The target is a DUF1311 domain-containing protein from Burkholderiales.

Target sequence: MNTFRTLRRFGTLALLLAAFTSHAQTLSCPRPEQLRQVNACPTEEQMRAHFNGFCSENSNAYQGKTGPCTDYQEFRRLKNTALWESADGAFDGYLSCETPASPKSGMTGLRVEKKGPITAVVCQYGPEAQLTHRTRKACTVAPACASDPAQCRAVCE

Starting minibinder sequence: MKKIIKSMNPEEKVDFIIELFDGDDDKDKIVEDFIEVLIEWKEEDEDADEFIKKLAELVKKRLKQAEGKKQFLFKELYKKLKELLDQ

Predicted starting complex, target first:
């Protein structure tokens, strides 16, 4: 009558072995409480001063015909940002300071993109906010992600 | 400026770029030259990737403490370094 104890030992050993053999990395998008802002958002005064200084430089003014020096509002859209990162450092990205781009509402999607030799695992937090993990590993999105954002994971080998 | 930057060893390159941001309005051009040197190094030597990764982490550390113009410059430098690692 010791079969039940043997199954528990097998179950425990299998869990330990799975933990030790997890060379494939499973990545989940950070929850809002796992995210931190690295730098403070610029003040309006700082943005104005930077716009005037940046766009008065000839190399920036001429190269900015369709970029940040088009007008002050476009400059803000592109430059009024803060770096955000997950607590473990695995994900980061620049989020807008114009809208409260806080990822407080949680992740809305996960995707994998290839950029040359780099795979980007992208976590979406609404329409304008995303954080990225970059790796040379091959990654795939778990099928359950299509129907349930809470089950979105990337498996990277 | 590229010629001068190329003559630096890795430690000198770090010191140069991290301390560049004291009061010079031409920093954007100097940063462009620095990135071009890193691109050329990366094409010649795989060790450049390790240097770029380490530099990006140092720049992010400095960004945490940066204010005003330095914040903007460190944000742009960090972005460019991460883009190099994508290549």
């Amino acid at each position: 009558m010791n079969t039940f104890r043997t199954l528990r030992r097998f179950g425990t050993l299998a869990l330990l072995l799975a933990a030790f053999t997890s060379h494939a990395q499973t990545l989940s998008c950070p929850r809002p409480e796992q995210l931190r802002q690295v730098n403070a958002c610029p003040t309006e005064e700082q943005m104005r001063a930077h716009f005037n200084g940046f766009c008065s430089e000839n190399s920036n003014a001429y190269q900015g015909k369709t970029g940040p020096c088009t007008d002050y509002q476009e400059f803000r859209r592109l430059k009024n940002t803060a770096l955000w990162e997950s607590a473990d450092g695995a994900f980061d990205g620049y989020l807008s300071c114009e809208t409260p781009a806080s990822p407080k509402s949680g992740m809305t999607g996960l995707r994998v993109e290839k950029k040359g030799p780099i795979t980007a695992v992208v976590c979406q937090y609404g329409p304008e906010a995303q954080l990225t993990h970059r790796t040379r590993k091959a990654c795939t999105v778990a099928p359950a992600c299509a129907s349930d954002p809470a089950q979105c994971r990337a498996v990277c080998e | 400026m590229k010629k001068i930057i190329k003559s630096m060893n890795p430690e000198e390159k770090v010191d140069f770029i991290i301390e560049l941001f004291d009061g010079d309005d031409d920093k954007d051009k100097i940063v462009e030259d620095f990135i071009e040197v890193l691109i050329e190094w990366k094409e010649e030597d795989e060790d450049a990737d390790e240097f770029i990764k380490k530099l990006a982490e140092l720049v992010k550390k400095r960004l945490k403490q940066a204010e005003g113009k330095k914040q903007f410059l460190f944000k742009e430098l960090y972005k460019k370094l991460k883009e190099l690692l994508d290549q």

All structures and binding outcomes here are predictions from a modeled interface, not measurements.

## Mutant 1: E76R, L85F

E76R and L85F move predicted binding downward. The binder's E76, in helix 5, forms a salt bridge with target K79. Arginine rests against target F54 but sets a positive charge beside that lysine, a plausible penalty. Binder L85 grazes target I118 and R136, whereas phenylalanine finds no lasting contact. The binder also docks differently, which complicates any local explanation. The starting design remains the incumbent, the best design so far.

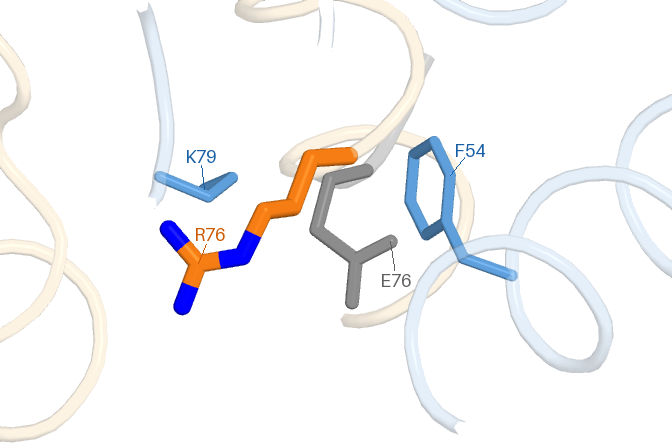
E76R near target F54 and K79, with the old binder overlaid on the new pose, the old side chain gray, the new one orange and target residues blue. In every panel, a dashed line is a polar contact in that particular model; the text counts only contacts that most of the models share.

## Mutant 2: K75E, L85I, Q87I

Bearing K75E, L85I and Q87I, the binder is predicted to bind far less strongly. Binder K75 lies against target Y94 and hydrogen-bonds to the backbone of target K79 and T81. Glutamate cannot donate such bonds, which may matter more than changes to the lightly engaged binder L85 and Q87. The mutant cannot be placed reliably, however, so its contacts are unknown.

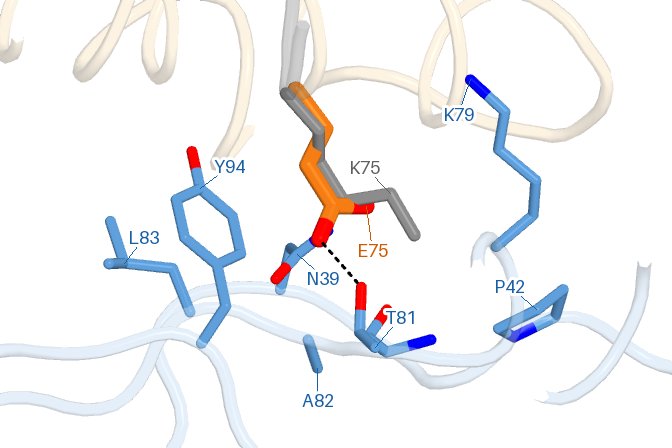
K75E among target K79, T81, L83 and Y94.

## Mutant 3: F72Y, Q87Y

Predicted binding after F72Y and Q87Y is sharply reduced. The incumbent's F72 leans on target H50, while its terminal Q87 only brushes target P117 and R136. An added hydroxyl at binder position 72 may fit poorly, but no dependable docking emerges to separate the two mutations.

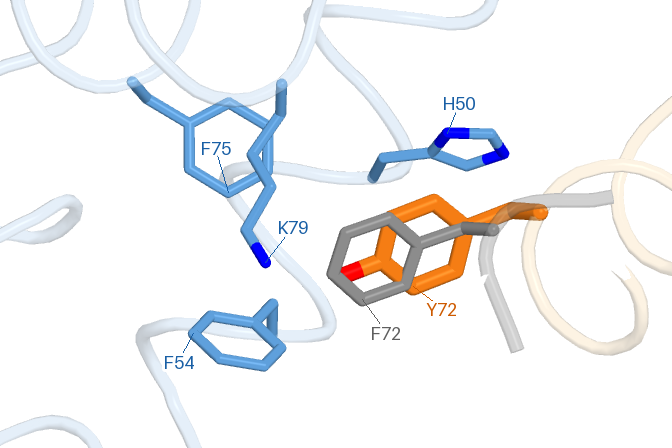
F72Y beside target H50, F54, F75 and K79.

## Mutant 4: G68K, F72N

For G68K with F72N, the direction of modeled binding is steeply downward, and the binder's placement is uncertain. Asparagine removes the ring that meets target H50, while lysine replaces a flexible loop glycine near target Q46. Lost packing or a strained loop could each contribute.

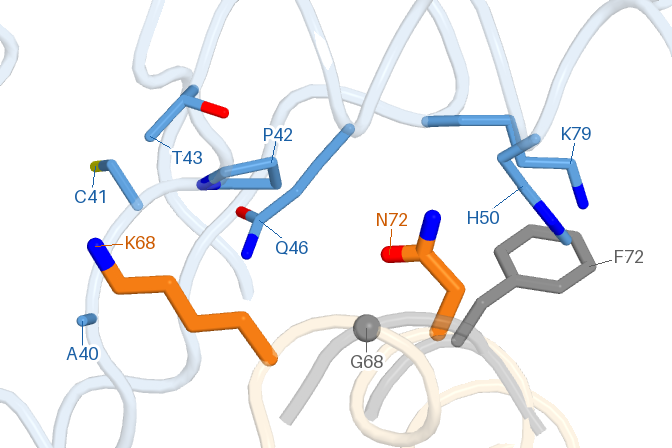
F72N and G68K overlaid on the earlier pose, near target P42, Q46 and H50.

## Mutant 5: L63F, K64S, K79R

With L63F, K64S and K79R, the binder is expected to bind much more weakly. In helix 4, binder L63 nestles against target N39 and L83, and binder K64 touches target V38 and pairs with target E85. The binder's own K79 skims target Y94. Phenylalanine might crowd the leucine's site, but without a trustworthy complex that is a guess.

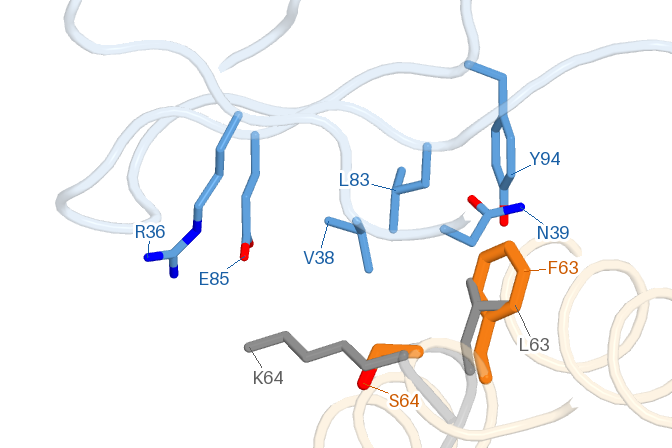
L63F and K64S facing target V38, N39, L83 and E85.

## Mutant 6: Q71N, Q87E

Computed binding after Q71N and Q87E is greatly reduced. The binder's shorter N71 keeps the hydrogen bond to the backbone of target A40 and replaces packing against target N39 with a hydrogen bond. Binder E87 stays at the fringe of target P117 and R136. These contacts do not explain the loss.

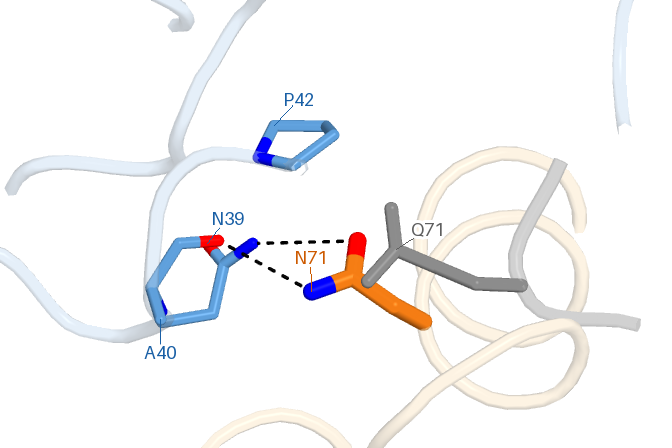
Q71N beside target N39, A40 and P42.

## Mutant 7: D25E, D26S, K75Y

D25E, D26S and K75Y send predicted binding far downward, leaving no credible docked arrangement. Binder D25 has no regular partner, and removing binder D26's charge should, if anything, ease repulsion from target E57. Suspicion therefore falls on fitting a rigid tyrosine where binder K75 reaches the target backbone, although that mutation is not tested alone.

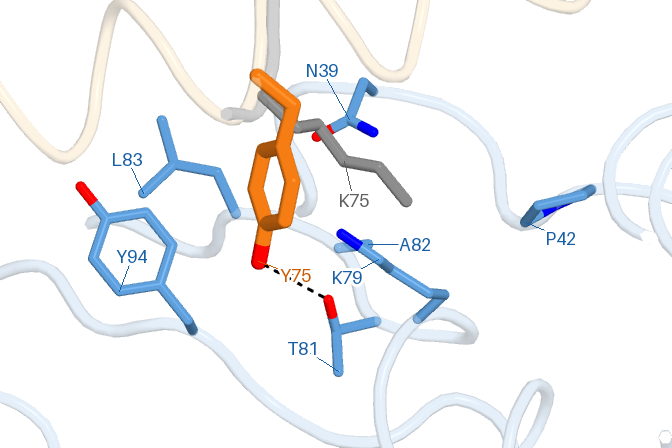
K75Y among target K79, T81, L83 and Y94.

## Mutant 8: D28N, Q87E

Carrying D28N and Q87E, the binder has much weaker modeled binding. Its residue 28, in helix 3, switches its hydrogen bond from target N60 to E57, while its E87 hardly reaches target P117. Elsewhere, binder K64 loses its salt bridge to target E85, and binder Q71 its bond to target A40. Q87E has now accompanied two large losses, though its sparse contacts offer no reason.

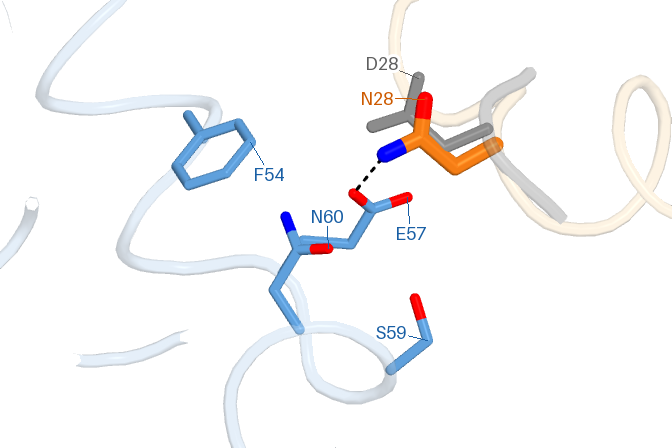
D28N near target F54, E57, S59 and N60.

## Mutant 9: D49E, F72I

Expected binding after D49E and F72I is severely reduced, with no reliable structure of the complex. Lengthening binder D49 could disturb its salt bridge with target R136, and branched isoleucine may be a poor substitute for a flat ring against target H50. The starting design is still the incumbent.

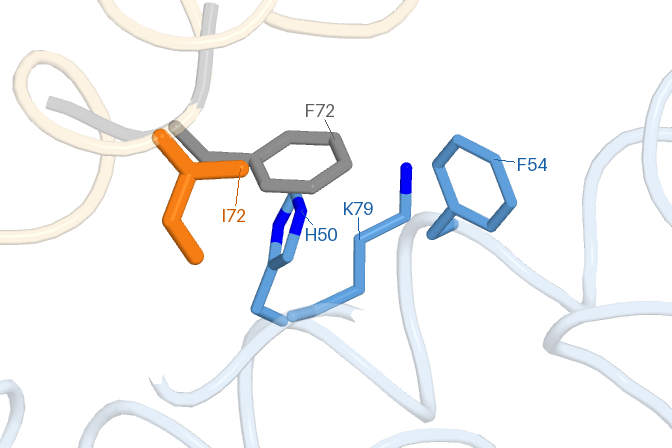
F72I overlaid on the earlier pose, near target H50, F54 and K79.

## Mutant 10: W41E, K64A

W41E and K64A move predicted binding upward, and this mutant becomes the incumbent. Binder K64 pairs with target E85 but also sits near the positive target R36. Alanine gives up both attraction and repulsion and only grazes target V38, so the salt bridge appears dispensable. Binder residue 41 makes no persistent contact in either form. Binder L85 and Q87 also gain backbone hydrogen bonds to target R136. Neither mutation can be credited alone.

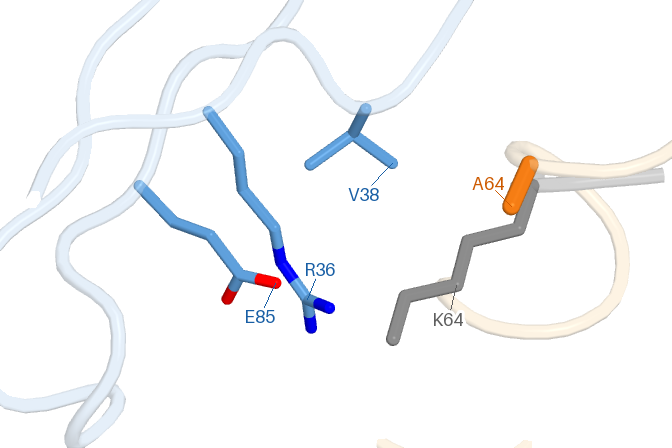
K64A beside target R36, V38 and E85.

## Mutant 11: K69D, Q71N, K75L

Bearing K69D, Q71N and K75L, the binder is predicted to bind more strongly, and all three mutations join the incumbent. Binder L75 gives up lysine's hydrogen bonds but still lies against target Y94. A compact nonpolar side chain may avoid the cost of burying a charge, which would fit the poor showing of glutamate, while tyrosine may be too large.

Binder N71 bonds to target N39 as well as A40, and binder D69 just reaches target H50. The binder's D28 and K79 also settle against target F54 and Y94, respectively. Q71N also appears in mutant 6, a reminder that a group's outcome need not describe each member.

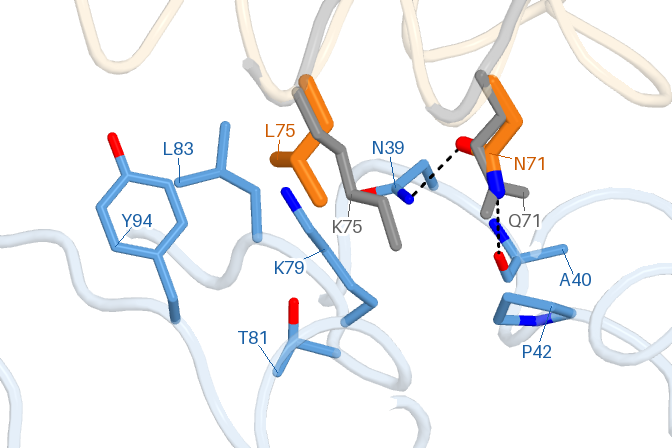
K75L and Q71N with target N39, A40, K79, T81 and Y94.

## Mutant 12: Y78D

Modeled binding after Y78D is reduced. The binder's Y78 spreads across target L83 and Y94 and hydrogen-bonds to target D92. Aspartate retains only Y94 as a partner. Both it and binder K82 form new hydrogen bonds to that tyrosine, yet these apparently cannot replace the ring's reach and nonpolar surface.

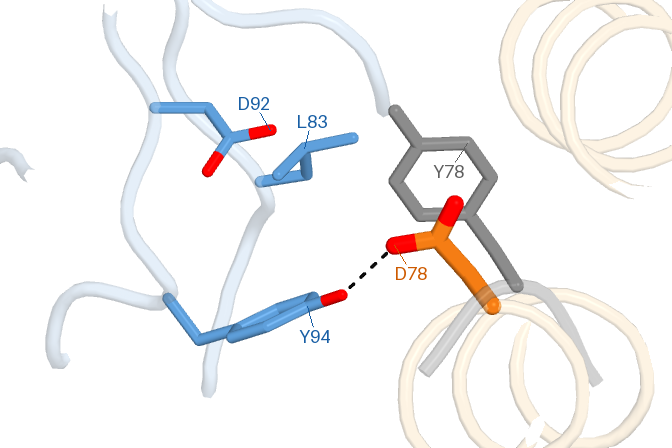
Y78D facing target L83, D92 and Y94.

## Mutant 13: A64M, D86M

For A64M with D86M, the direction of computed binding is downward. Binder M64 gains packing against target V38. Binder M86 still touches target I118 and R134 and bonds through its backbone to target R136, but loses aspartate's salt bridge to R134. Hydrogen bonds from binder Y78 to target D92 and binder L85 to target R136 also disappear. The polar losses seem to outweigh the extra packing.

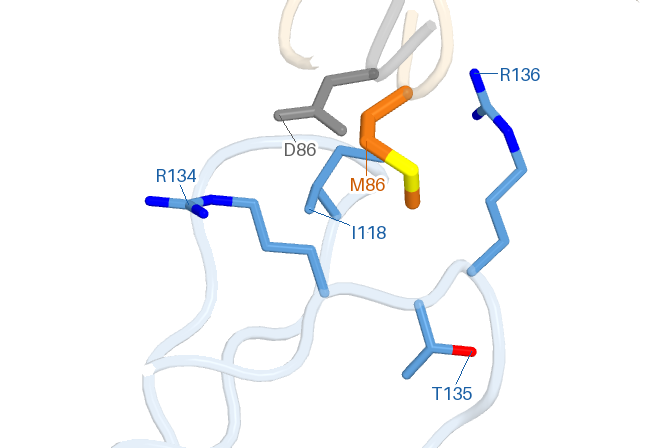
D86M near target I118, R134 and R136.

## Mutant 14: L63D, K82E

With L63D and K82E, the binder is expected to bind far more weakly, and it finds no convincing placement. L63D puts a charge where leucine meets target N39 and the nonpolar L83. K82E turns the salt-bridge partner of target D92 into a like charge. Either could be responsible.

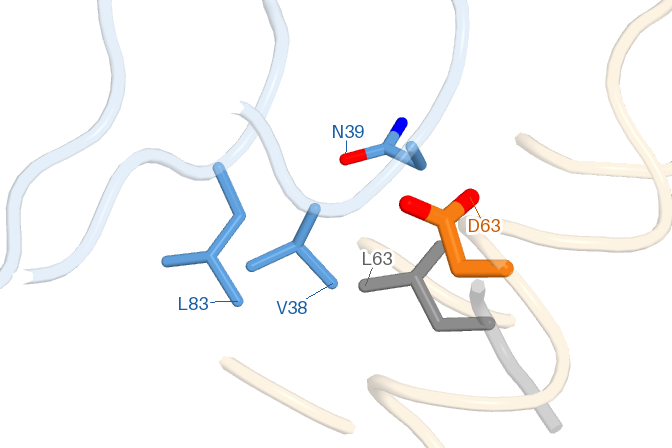
L63D overlaid on the earlier pose, beside target V38, N39 and L83.

## Mutant 15: A64R, F72H, D86E

Predicted binding after A64R, F72H and D86E is greatly reduced. The incumbent's F72 contacts target P42, Q46, M47 and H50, but the smaller, more polar histidine keeps only H50. Binder N71 and L85 also lose hydrogen bonds to target N39 and R136, respectively.

Notice that salt bridges increase: binder E86 keeps the link to target R134, while binder R64 and E76 gain links to target E85 and K79. They do not rescue the mutant, suggesting that the aromatic packing matters more.

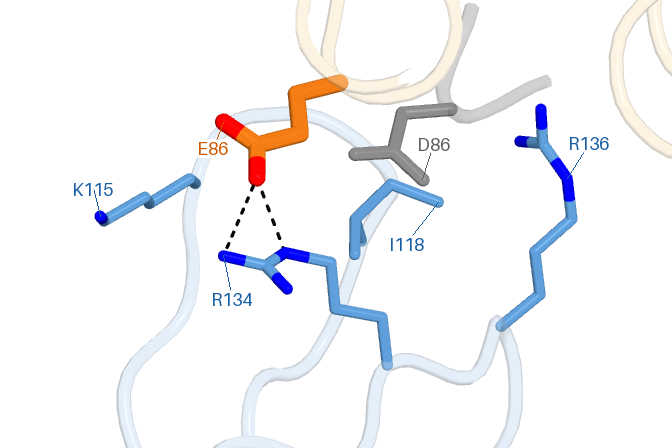
D86E among target K115, I118, R134 and R136.

## Mutant 16: M8L

M8L moves predicted binding in neither direction to any clear extent. Neither methionine nor leucine at this binder loop position holds a contact with the target, consistent with the neutral result. The incumbent keeps M8.

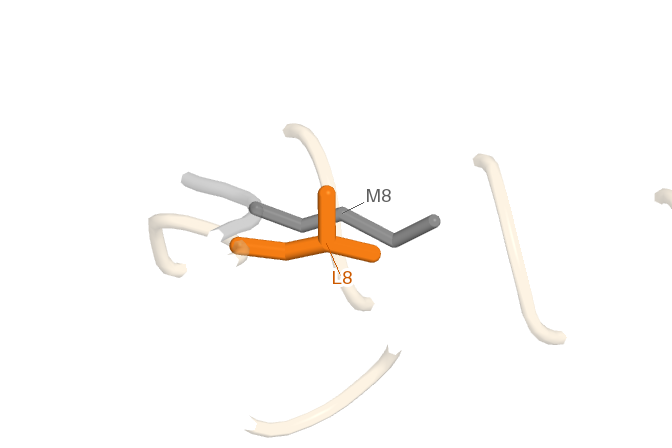
M8L, with no target residue close enough to draw.

## Mutant 17: D28N

Bearing D28N alone, the binder is predicted to bind more strongly and becomes the incumbent. Its N28 stays against target F54 and trades the hydrogen bond to target N60 for one from its own backbone to target E57. Binder D26 gains a bond to the backbone of target S59, and binder E76 pairs with target K79.

Removing a negative charge near target E57 may let this segment settle more closely. The loss in mutant 8 could then reflect Q87E or the earlier binder sequence.

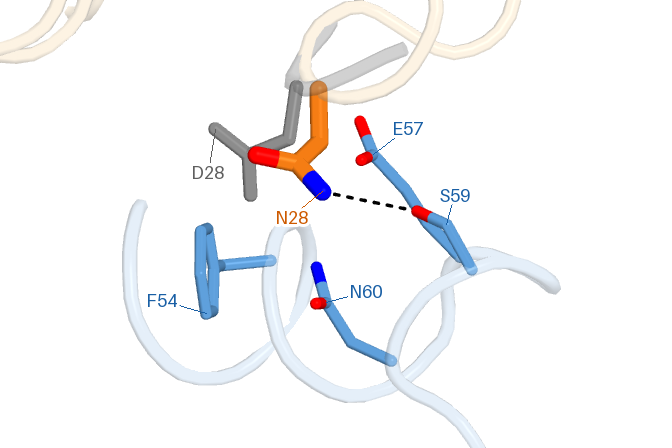
D28N near target F54, E57, S59 and N60.

## Mutant 18: S7A, D26G, D49E

Computed binding after S7A, D26G and D49E is reduced. Despite their like charges, binder D26 rests against target E57, and it also hydrogen-bonds to target S59. Glycine loses these contacts, and the backbone bonds from binder K27 and N28 to target E57 vanish too. Binder residue 7 has no stable contact and binder E49 only skims target R136, so D26G is the likeliest cause.

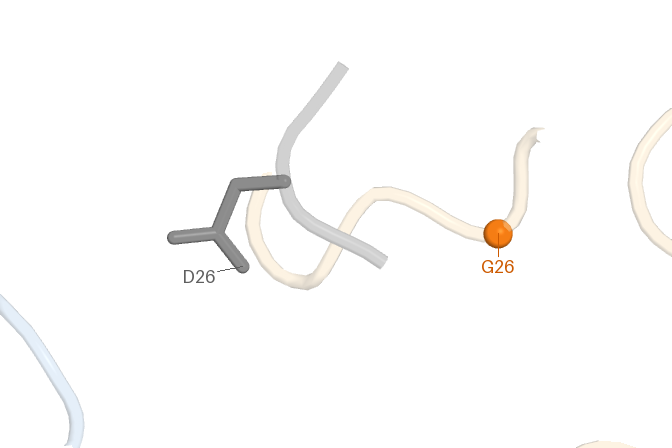
D26G with the old binder overlaid on the new pose and no target residue close enough to draw.

## What the target favors

The best design is mutant 17, which carries D28N, W41E, K64A, K69D, Q71N and K75L. Its interface is modeled with confidence, and its predicted binding is far better than the starting design's.

Final sequence: MKKIIKSMNPEEKVDFIIELFDGDDDKNKIVEDFIEVLIEEKEEDEDADEFIKKLAELVKKRLAQAEGDKNFLFLELYKKLKELLDQ

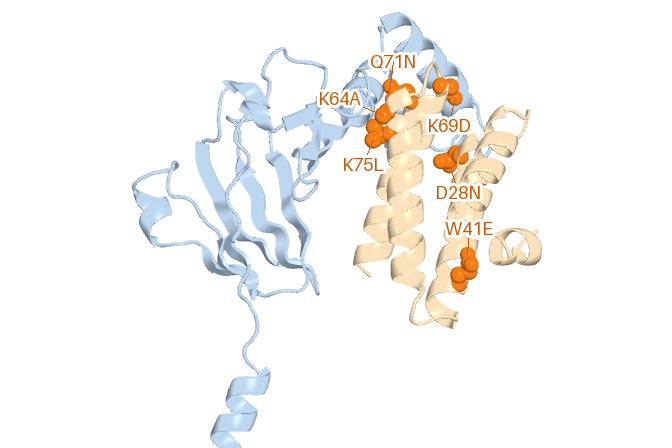
The whole final complex, with the target pale blue, the binder pale orange and side chains that differ from the start as orange spheres.

The predictions favor a binder whose helix 5 supplies nonpolar packing: phenylalanine at 72 against target P42, Q46, M47 and H50, leucine at 75 against target Y94, and tyrosine at 78 across target L83 and Y94. Binder L63 extends this surface from helix 4. Of these positions, only 78 is tested alone.

Around that core, the favored contacts are polar. Binder D69 bonds to target H50, and binder N71 to target N39 and A40. Binder K60, E76 and D86 pair with target E85, K79 and R134, respectively, while the backbone of the binder's tail holds target R136. Near target E57 and S59, the predictions favor neutral asparagine at binder position 28 with aspartate retained at 26.

They argue against replacing binder F72 or shrinking Y78 to aspartate. With less certainty, because the mutations come in groups, they disfavor acids at binder positions 63, 82 and 87, glutamate or tyrosine at 75, arginine at 76 and loss of the acid at 86. Above all, they favor preserving the packed core over adding salt bridges around it.